# Mutating a minibinder against a YCII-related protein

A tyrosine sits near the end of a helix on the target, a YCII-related domain-containing protein from a Chloroflexota bacterium. Methionines and alanines run along the helix before it, and a glycine-rich loop follows. A 68-residue minibinder was modelled with two helices across this surface. All structures and outcomes here came from computation, and none was confirmed by experiment.

Target sequence: MITNQEDNMKYVLLYHGQAAENDQQRAAGMQAMASWYRQLGTALADGGAPFTGATRTVSSNGAEDGGLGPAPTGYSILEAGSLAEATEIAKGCPLLRSGRKAVLYETFKAM

Starting binder: SSKNMTPLEKTQKNLRIIERLYKMALDFVEEKKGKPGYEEDKKVYDKPKQEFEEIIKELKEEVKALAQ

Predicted complex (target, then binder):
């Protein structure tokens, strides 16, 4: 069955690994990402943003500074028909070329 | 999402996404204004800024075509 836009699911892509160490690395990364985003077209549901690093862990008993486990450095959101398809799309992300990794989280179809 | 989008709406959404990324790049450069090395640092970002500008131009042309 060929899926269409109505059957696509959203995949939250969380980036991990070292942030750019200087302006030259950051600018090169931004240029590569611009090209990738253009290639993705409508498969890019949200270009996302880098995280500042500021985190709080919140529970019913209050909040504490910091996160749970390894902290991601940014996110994007993809639309794809399956986790396998989203994985193939994500493999093209230029951030991965520097040895960084990204984790895909499949979400339920939104109502 | 819970809504089926037309090709025009999808392209408009993509345009907004790219415009936001472009603004982030501009804001990053602006934060460096007045600091030592600003002019050299600013030039380093010319390529990615130009790339986003080209994508925005293309998407705006596509929006215009789809709106006909």
């Amino acid at each position: 069955m060929i899926t269409n836009q109505e059957d696509n699911m959203k995949y939250v892509l969380l980036y991990h690994g070292q942030a750019a160490e200087n302006d030259q690395q950051r600018a090169a990364g931004m240029q590569a990402m611009a090209s990738w985003y253009r290639q993705l077209g409508t498969a890019l549901a949200d270009g996302g943003a880098p995280f500042t690093g500021a985190t709080r862990t919140v529970s019913s008993n209050g909040a504490e500074d910091g996160g749970l486990g390894p902290a991601p450095t940014g996110y994007s959101i993809l639309e794809a028909g399956s986790l396998a398809e989203a994985t193939e799309i994500a493999k093209g992300c230029p951030l991965l070329r520097s040895g960084r990794k990204a984790v895909l989280y499949e979400t339920f179809k939104a109502m | 999402s819970s809504k089926n989008m037309t090709p025009l709406e999808k392209t408009q959404k993509n345009l907004r996404i790219i415009e936001r990324l472009y603004k982030m790049a501009l804001d990053f450069v602006e934060e460096k204004k007045g600091k030592p090395g600003y002019e050299e640092d600013k030039k380093v970002y010319d390529k990615p800024k130009q790339e986003f500008e080209e994508i925005i131009k293309e998407l705006k042309e596509e929006v215009k075509a789809l709106a006909q």

Each variant was made from, and compared with, the incumbent, meaning the best design up to that point.

## 1. Proline 48 to histidine

The proline 48 to histidine variant was predicted to bind more weakly than the incumbent. Pro48, in the binder's second helix, had rested on the target's Ala27 and Gln31. Histidine kept both and reached Ala28, while the binder's Tyr45 lost its hydrogen bond to the target's Asp23. A polar ring may suit these alanines poorly, though contacts gained elsewhere left the cause unclear.

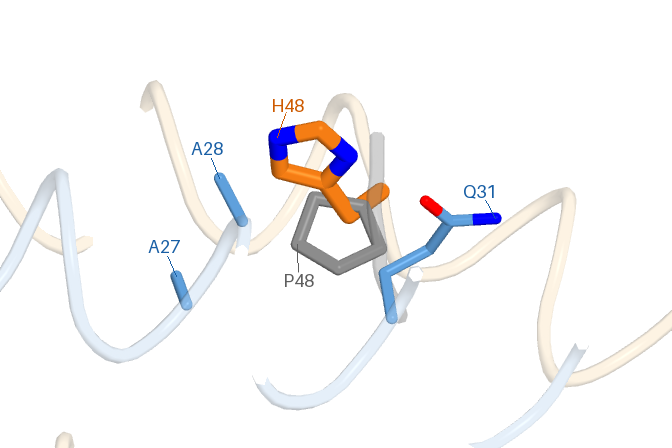
Proline 48 to histidine near Ala27, Ala28 and Gln31, with the old binder laid onto the new pose, the old side chain gray, the new one orange and target residues blue. The close-ups each come from a single predicted structure, whose polar contacts are dashed; the text follows the consensus of the predictions, so the two can differ.

## 2. Arginine 20 to valine, proline 48 to leucine

I'd call arginine 20 to valine with proline 48 to leucine a predicted loser for binding. The binder's Arg20, in the first helix, had formed a salt bridge with the target's Asp46 and a hydrogen bond to the Gly48 backbone. Valine's side chain can do neither. The variant could not be placed reliably, and the two mutations could not be judged separately.

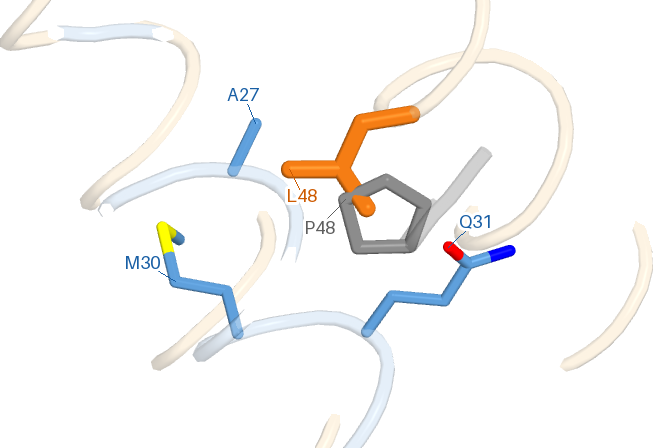
Proline 48 to leucine, with the target's Ala27, Met30 and Gln31.

## 3. Lysine 10 to arginine, aspartate 41 to tyrosine

With lysine 10 to arginine and aspartate 41 to tyrosine, the binder's modelled hold was far weaker. Lys10 had leaned on the target's Thr42, and Asp41 had sat near the like-charged target residue Asp23. Removing that repulsion might have seemed helpful, but no trustworthy pose emerged to show what either mutation did.

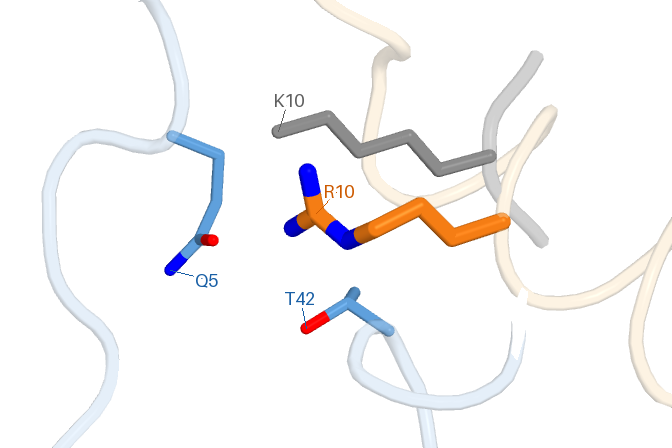
Lysine 10 to arginine, with the target's Gln5 and Thr42.

## 4. Isoleucine 55 to lysine

The isoleucine 55 to lysine variant was computed to be a far worse binder. Ile55, in the second helix, had packed against the target's Arg38. The new pose was uncertain, but lysine plausibly replaced a nonpolar cushion for that arginine with a repelling positive charge.

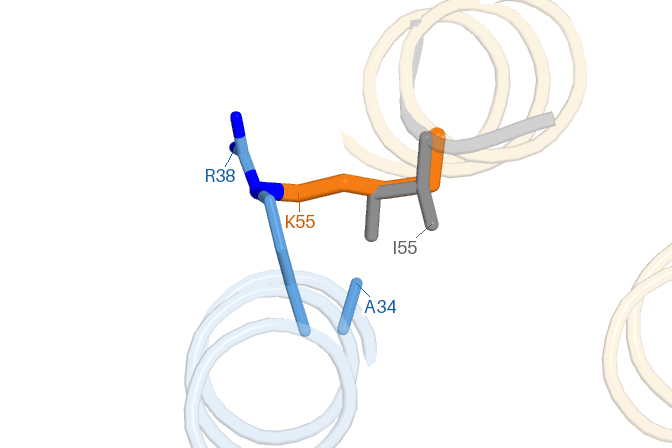
Isoleucine 55 to lysine near the target's Ala34 and Arg38, with the variant laid onto the earlier design's pose.

## 5. Serine 2 to phenylalanine, phenylalanine 28 to aspartate

Serine 2 to phenylalanine with phenylalanine 28 to aspartate gave a weaker predicted binder. Position 2, in a loop, made no lasting target contact in either form. Asp28 lay against the target's Arg26, as Phe28 had, and added a salt bridge. However, the binder's Arg20 lost its bridge to Asp46, and its Tyr45 lost the hydrogen bond to Asp23. Those losses may have outweighed the new charge pair.

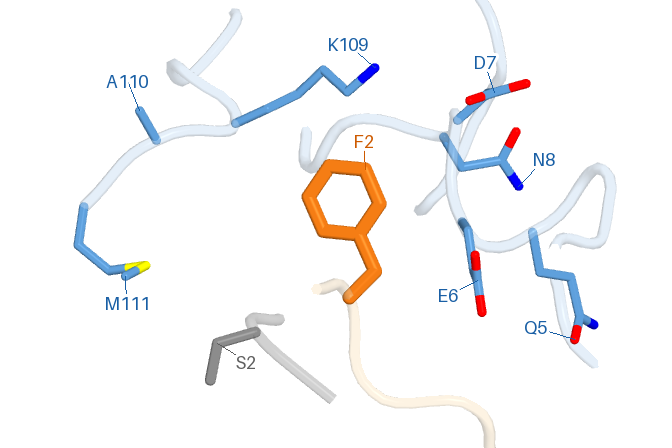
Serine 2 to phenylalanine, with the target's Gln5, Glu6, Asp7, Asn8, Lys109, Ala110 and Met111.

## 6. Phenylalanine 52 to tyrosine, isoleucine 55 to glutamine

I'd count phenylalanine 52 to tyrosine with isoleucine 55 to glutamine as a loss in predicted binding. Tyr52 traded packing on the target's Ala34 for a hydrogen bond to the Met30 backbone. Gln55 only grazed Arg38, which also lost its salt bridge with the binder's Glu58. This stretch probably prefers nonpolar partners, though neither mutation was tested alone.

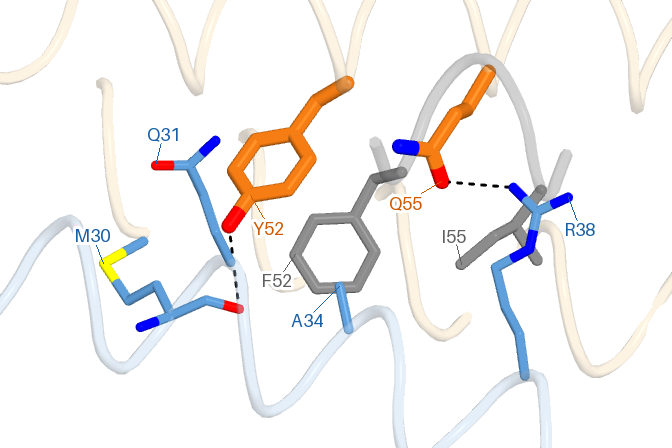
Phenylalanine 52 to tyrosine and isoleucine 55 to glutamine, with the target's Met30, Gln31, Ala34 and Arg38.

## 7. Phenylalanine 52 to isoleucine

In the phenylalanine 52 to isoleucine variant, the predicted hold was far stronger, and it became the incumbent. Ile52 kept the target's Ala34 and added Gln31. The binder's Leu21 gained the target's Met30 and Met33, and its Asn14 formed a hydrogen bond to the Tyr37 backbone. A compact nonpolar side chain may have let the helices seat more snugly. The gains at 14 and 21 had also appeared with His48, so they were not the whole explanation.

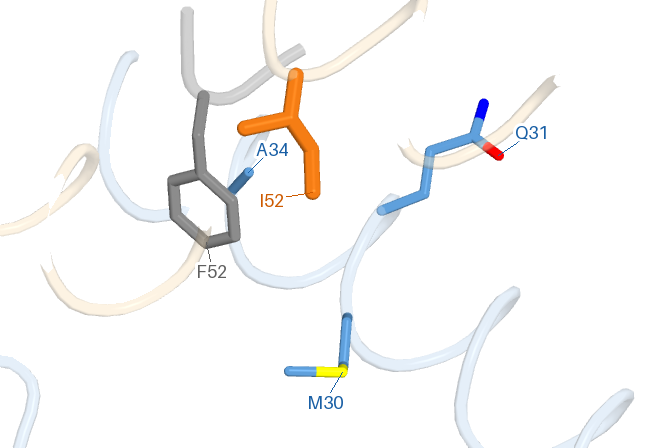
Phenylalanine 52 to isoleucine, with the target's Met30, Gln31 and Ala34.

## 8. Asparagine 14 to leucine

Against this target, asparagine 14 to leucine made a far worse binder in the prediction. Leu14, in the first helix, touched the target's Tyr37, Arg38 and Gly41 but gave up the hydrogen bond to the Tyr37 backbone. Backbone groups near a helix end often need polar partners, and leucine may have covered one without satisfying it.

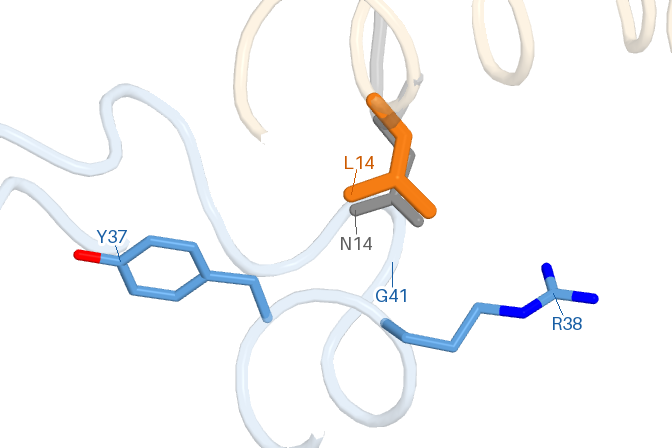
Asparagine 14 to leucine, with the target's Tyr37, Arg38 and Gly41.

## 9. Leucine 21 to isoleucine

The leucine 21 to isoleucine variant was about equal to the incumbent in predicted binding and was not kept. Leu21 had covered the target's Met30, Met33, Ala34 and Tyr37, and isoleucine retained all but Met33. This hydrophobic patch apparently tolerated a change in branching.

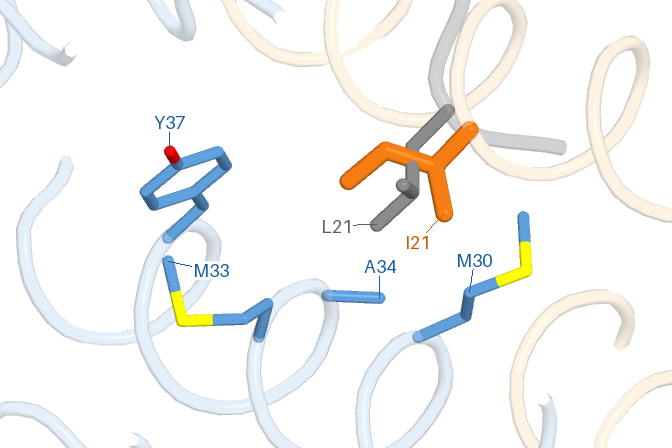
Leucine 21 to isoleucine, with the target's Met30, Met33, Ala34 and Tyr37.

## 10. Leucine 21 to phenylalanine

I'd call leucine 21 to phenylalanine a predicted winner for binding, and it joined Ile52 in the incumbent. Phe21 met the same target residues as leucine. Its broad ring may have filled the patch more fully, and methionine and tyrosine both pair well with aromatics. Nearby packing shifted too, with the target's Met30 gaining the binder's Tyr45 and losing its Met24 and Phe28.

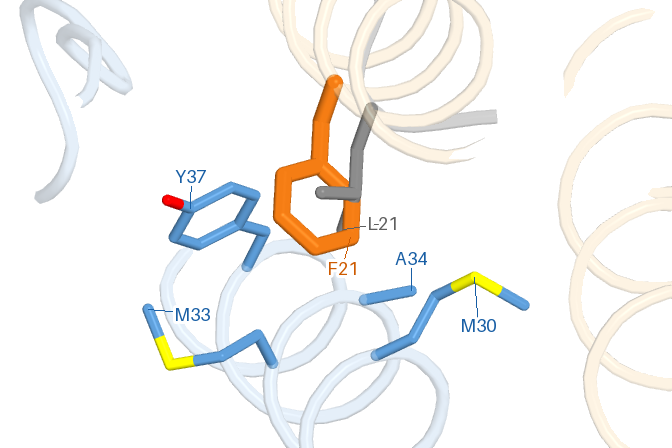
Leucine 21 to phenylalanine, with the target's Met30, Met33, Ala34 and Tyr37.

## 11. Asparagine 14 to valine

With asparagine 14 to valine, the computed hold was much weaker. Val14 rested on the target's Gly41 without the hydrogen bond to Tyr37, and the binder's Leu59 came off the target's Arg38. Two nonpolar residues of different sizes had now fared badly here, suggesting that polarity mattered.

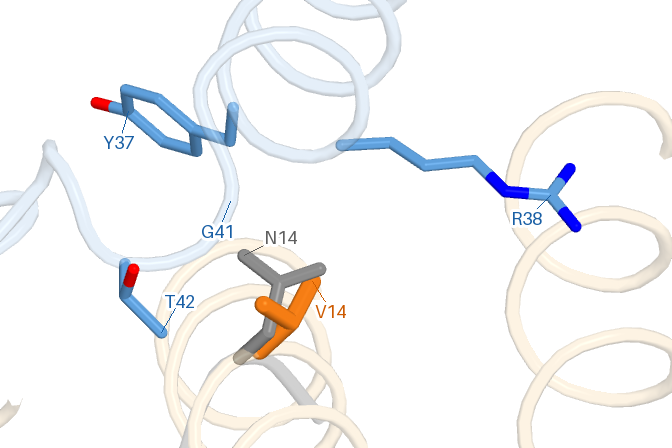
Asparagine 14 to valine, with the target's Tyr37, Arg38, Gly41 and Thr42.

## 12. Lysine 13 to histidine

The lysine 13 to histidine variant was modelled as about as good a binder as the incumbent, which stayed. Lys13 had lain against Ala45 in the target's loop. Histidine kept that contact, reached Thr42 and hydrogen-bonded to the Leu44 backbone. The extra contacts brought no clear benefit, perhaps because this edge contributes little.

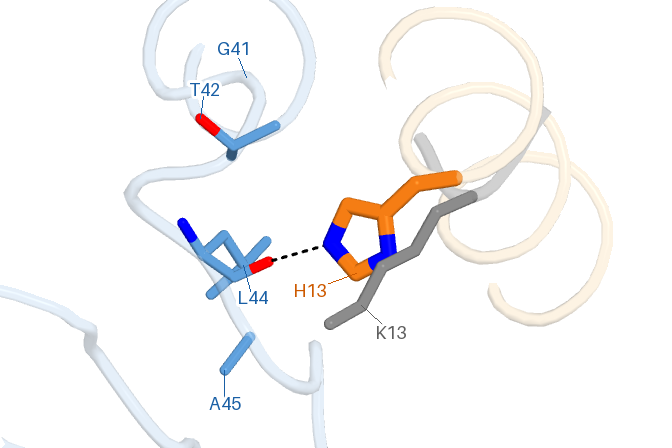
Lysine 13 to histidine, with the target's Gly41, Thr42, Leu44 and Ala45.

## 13. Asparagine 14 to glutamine, proline 48 to methionine

Asparagine 14 to glutamine with proline 48 to methionine gave a stronger predicted binder, and both were carried forward. Gln14 lost the hydrogen bond to the target's Tyr37 and settled on Gly41, as valine had, but remained polar. That particular bond was therefore dispensable in this combination.

Met48 kept the target's Ala27 and Gln31 and added Met30, while the binder's Phe28 gained Asp23, Ala27 and Met30. Methionine is flexible and suits a helix better than proline, which may have helped, but neither mutation could be credited alone.

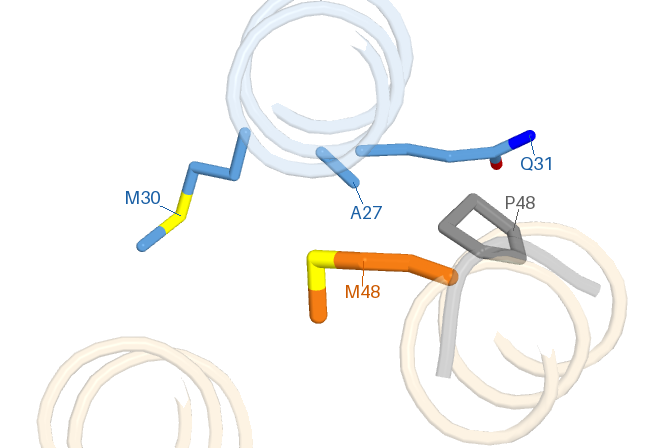
Proline 48 to methionine, with the target's Ala27, Met30 and Gln31.

## 14. Arginine 20 to methionine, glutamate 58 to arginine

I'd rate arginine 20 to methionine with glutamate 58 to arginine a heavy loss in predicted binding. Met20 could not reproduce arginine's bonds to the target's Asp46 and Gly48. Arg58 put a positive charge where glutamate had paired with the target's Arg38. Either could have done harm, and no dependable pose was found.

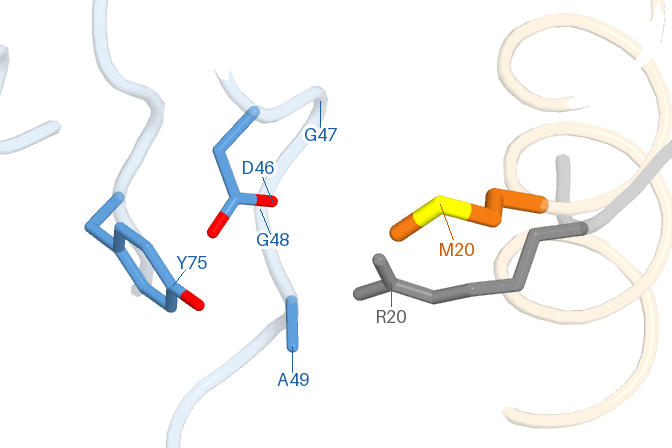
Arginine 20 to methionine, with the target's Asp46, Gly47, Gly48, Ala49 and Tyr75.

## 15. Methionine 24 to phenylalanine

In the methionine 24 to phenylalanine variant, the predicted hold was essentially unchanged, and methionine stayed. Met24 had only brushed the target's Met30, Gly48 and Pro50, whereas phenylalanine packed against Ala49 and Pro50. The contacts did not explain why this closer fit earned nothing.

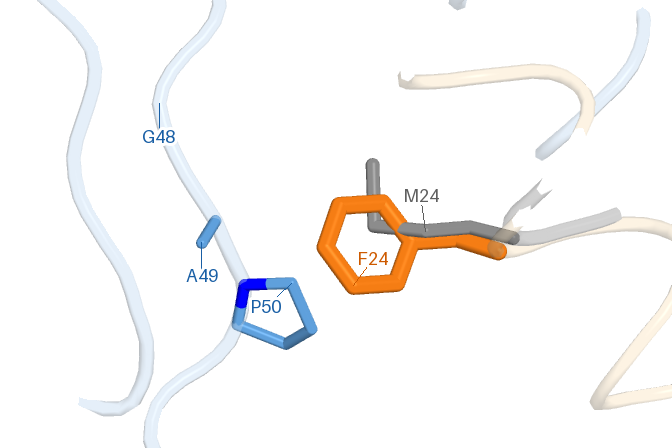
Methionine 24 to phenylalanine, with the target's Gly48, Ala49 and Pro50.

## 16. Tyrosine 45 to histidine

The tyrosine 45 to histidine variant was expected to bind the target less well than the incumbent. Tyr45, in the second helix, had packed on the target's Asp23 and Ala27, which histidine scarcely reached. The smaller ring probably left that surface less well covered. The binder's Lys3 also came close to the like-charged target residue Lys109.

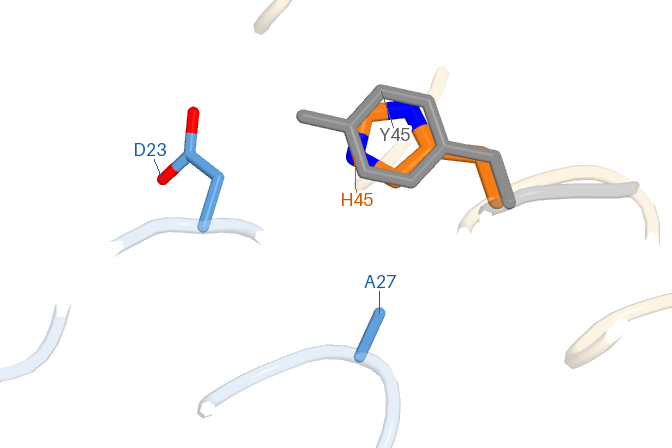
Tyrosine 45 to histidine, with the target's Asp23 and Ala27.

## 17. Phenylalanine 21 to methionine, aspartate 41 to asparagine

Phenylalanine 21 to methionine with aspartate 41 to asparagine left predicted binding about level and was not adopted. Met21 kept the target's Met33, Ala34 and Tyr37 but lost Met30. Asn41 removed the repulsion with the target's Asp23, along with aspartate's hydrogen bond and packing against Gln24. The effects may have cancelled, or each may have been small.

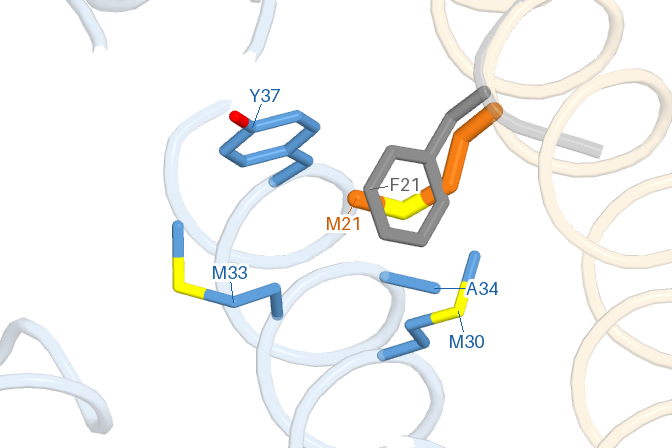
Phenylalanine 21 to methionine, with the target's Met30, Met33, Ala34 and Tyr37.

## 18. Lysine 13 to proline

I'd call lysine 13 to proline neutral for predicted binding, so lysine remained. Lys13 had packed on the target's Ala45 and hydrogen-bonded to its backbone, while proline made no persistent contact. As with histidine, the result suggested that little depended on this position, although proline can disrupt a helix.

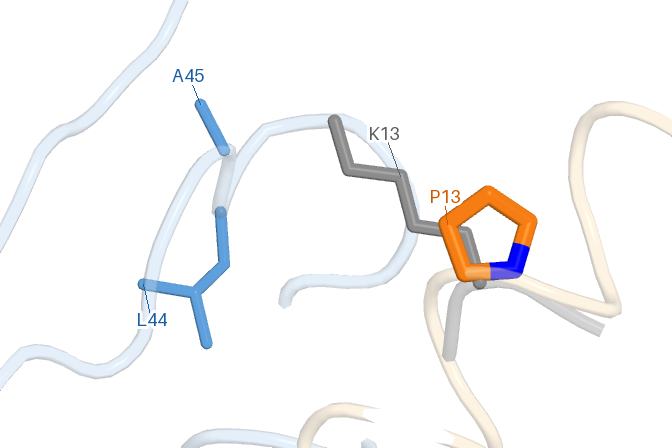
Lysine 13 to proline, with the target's Leu44 and Ala45.

## The final design

The best design was variant 13, carrying Gln14, Phe21, Met48 and Ile52. Its predicted binding was far better than the starting binder's, and its interface was modelled with confidence.

Final binder: SSKNMTPLEKTQKQLRIIERFYKMALDFVEEKKGKPGYEEDKKVYDKMKQEIEEIIKELKEEVKALAQ

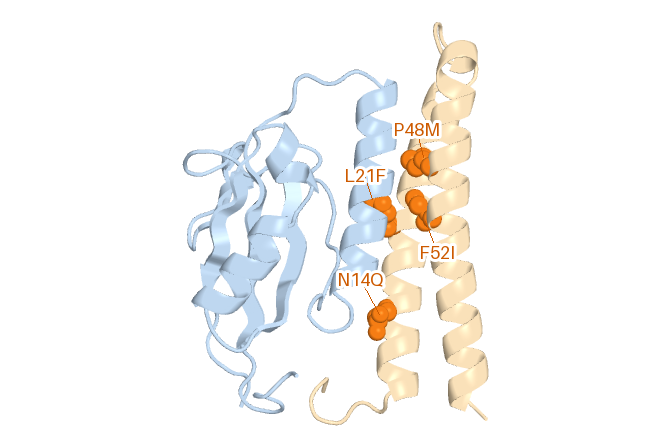
The final complex, with the target pale blue, the binder pale orange and the side chains that differ from the start as orange spheres.

## What the target wants

The predictions favored well-fitted nonpolar side chains along the target helix from Ala27 to Arg38. On the binder, that meant phenylalanine at 21 over the methionine and tyrosine patch, compact isoleucine at 52 against Ala34, and isoleucine at 55 beside Arg38. Tyrosine did better than histidine at 45. Methionine at 48 was favored in combination with glutamine at 14.

Around that core, the predictions favored a polar amide at binder position 14 and complementary charges, with Arg20 facing the target's Asp46 and Glu58 facing its Arg38. The evidence for those charges came only from paired mutations. Extra contacts from binder positions 13 and 24 brought no clear gain.

The models argued against leucine or valine at 14, histidine at 48, and placing a positive charge beside the target's Arg38.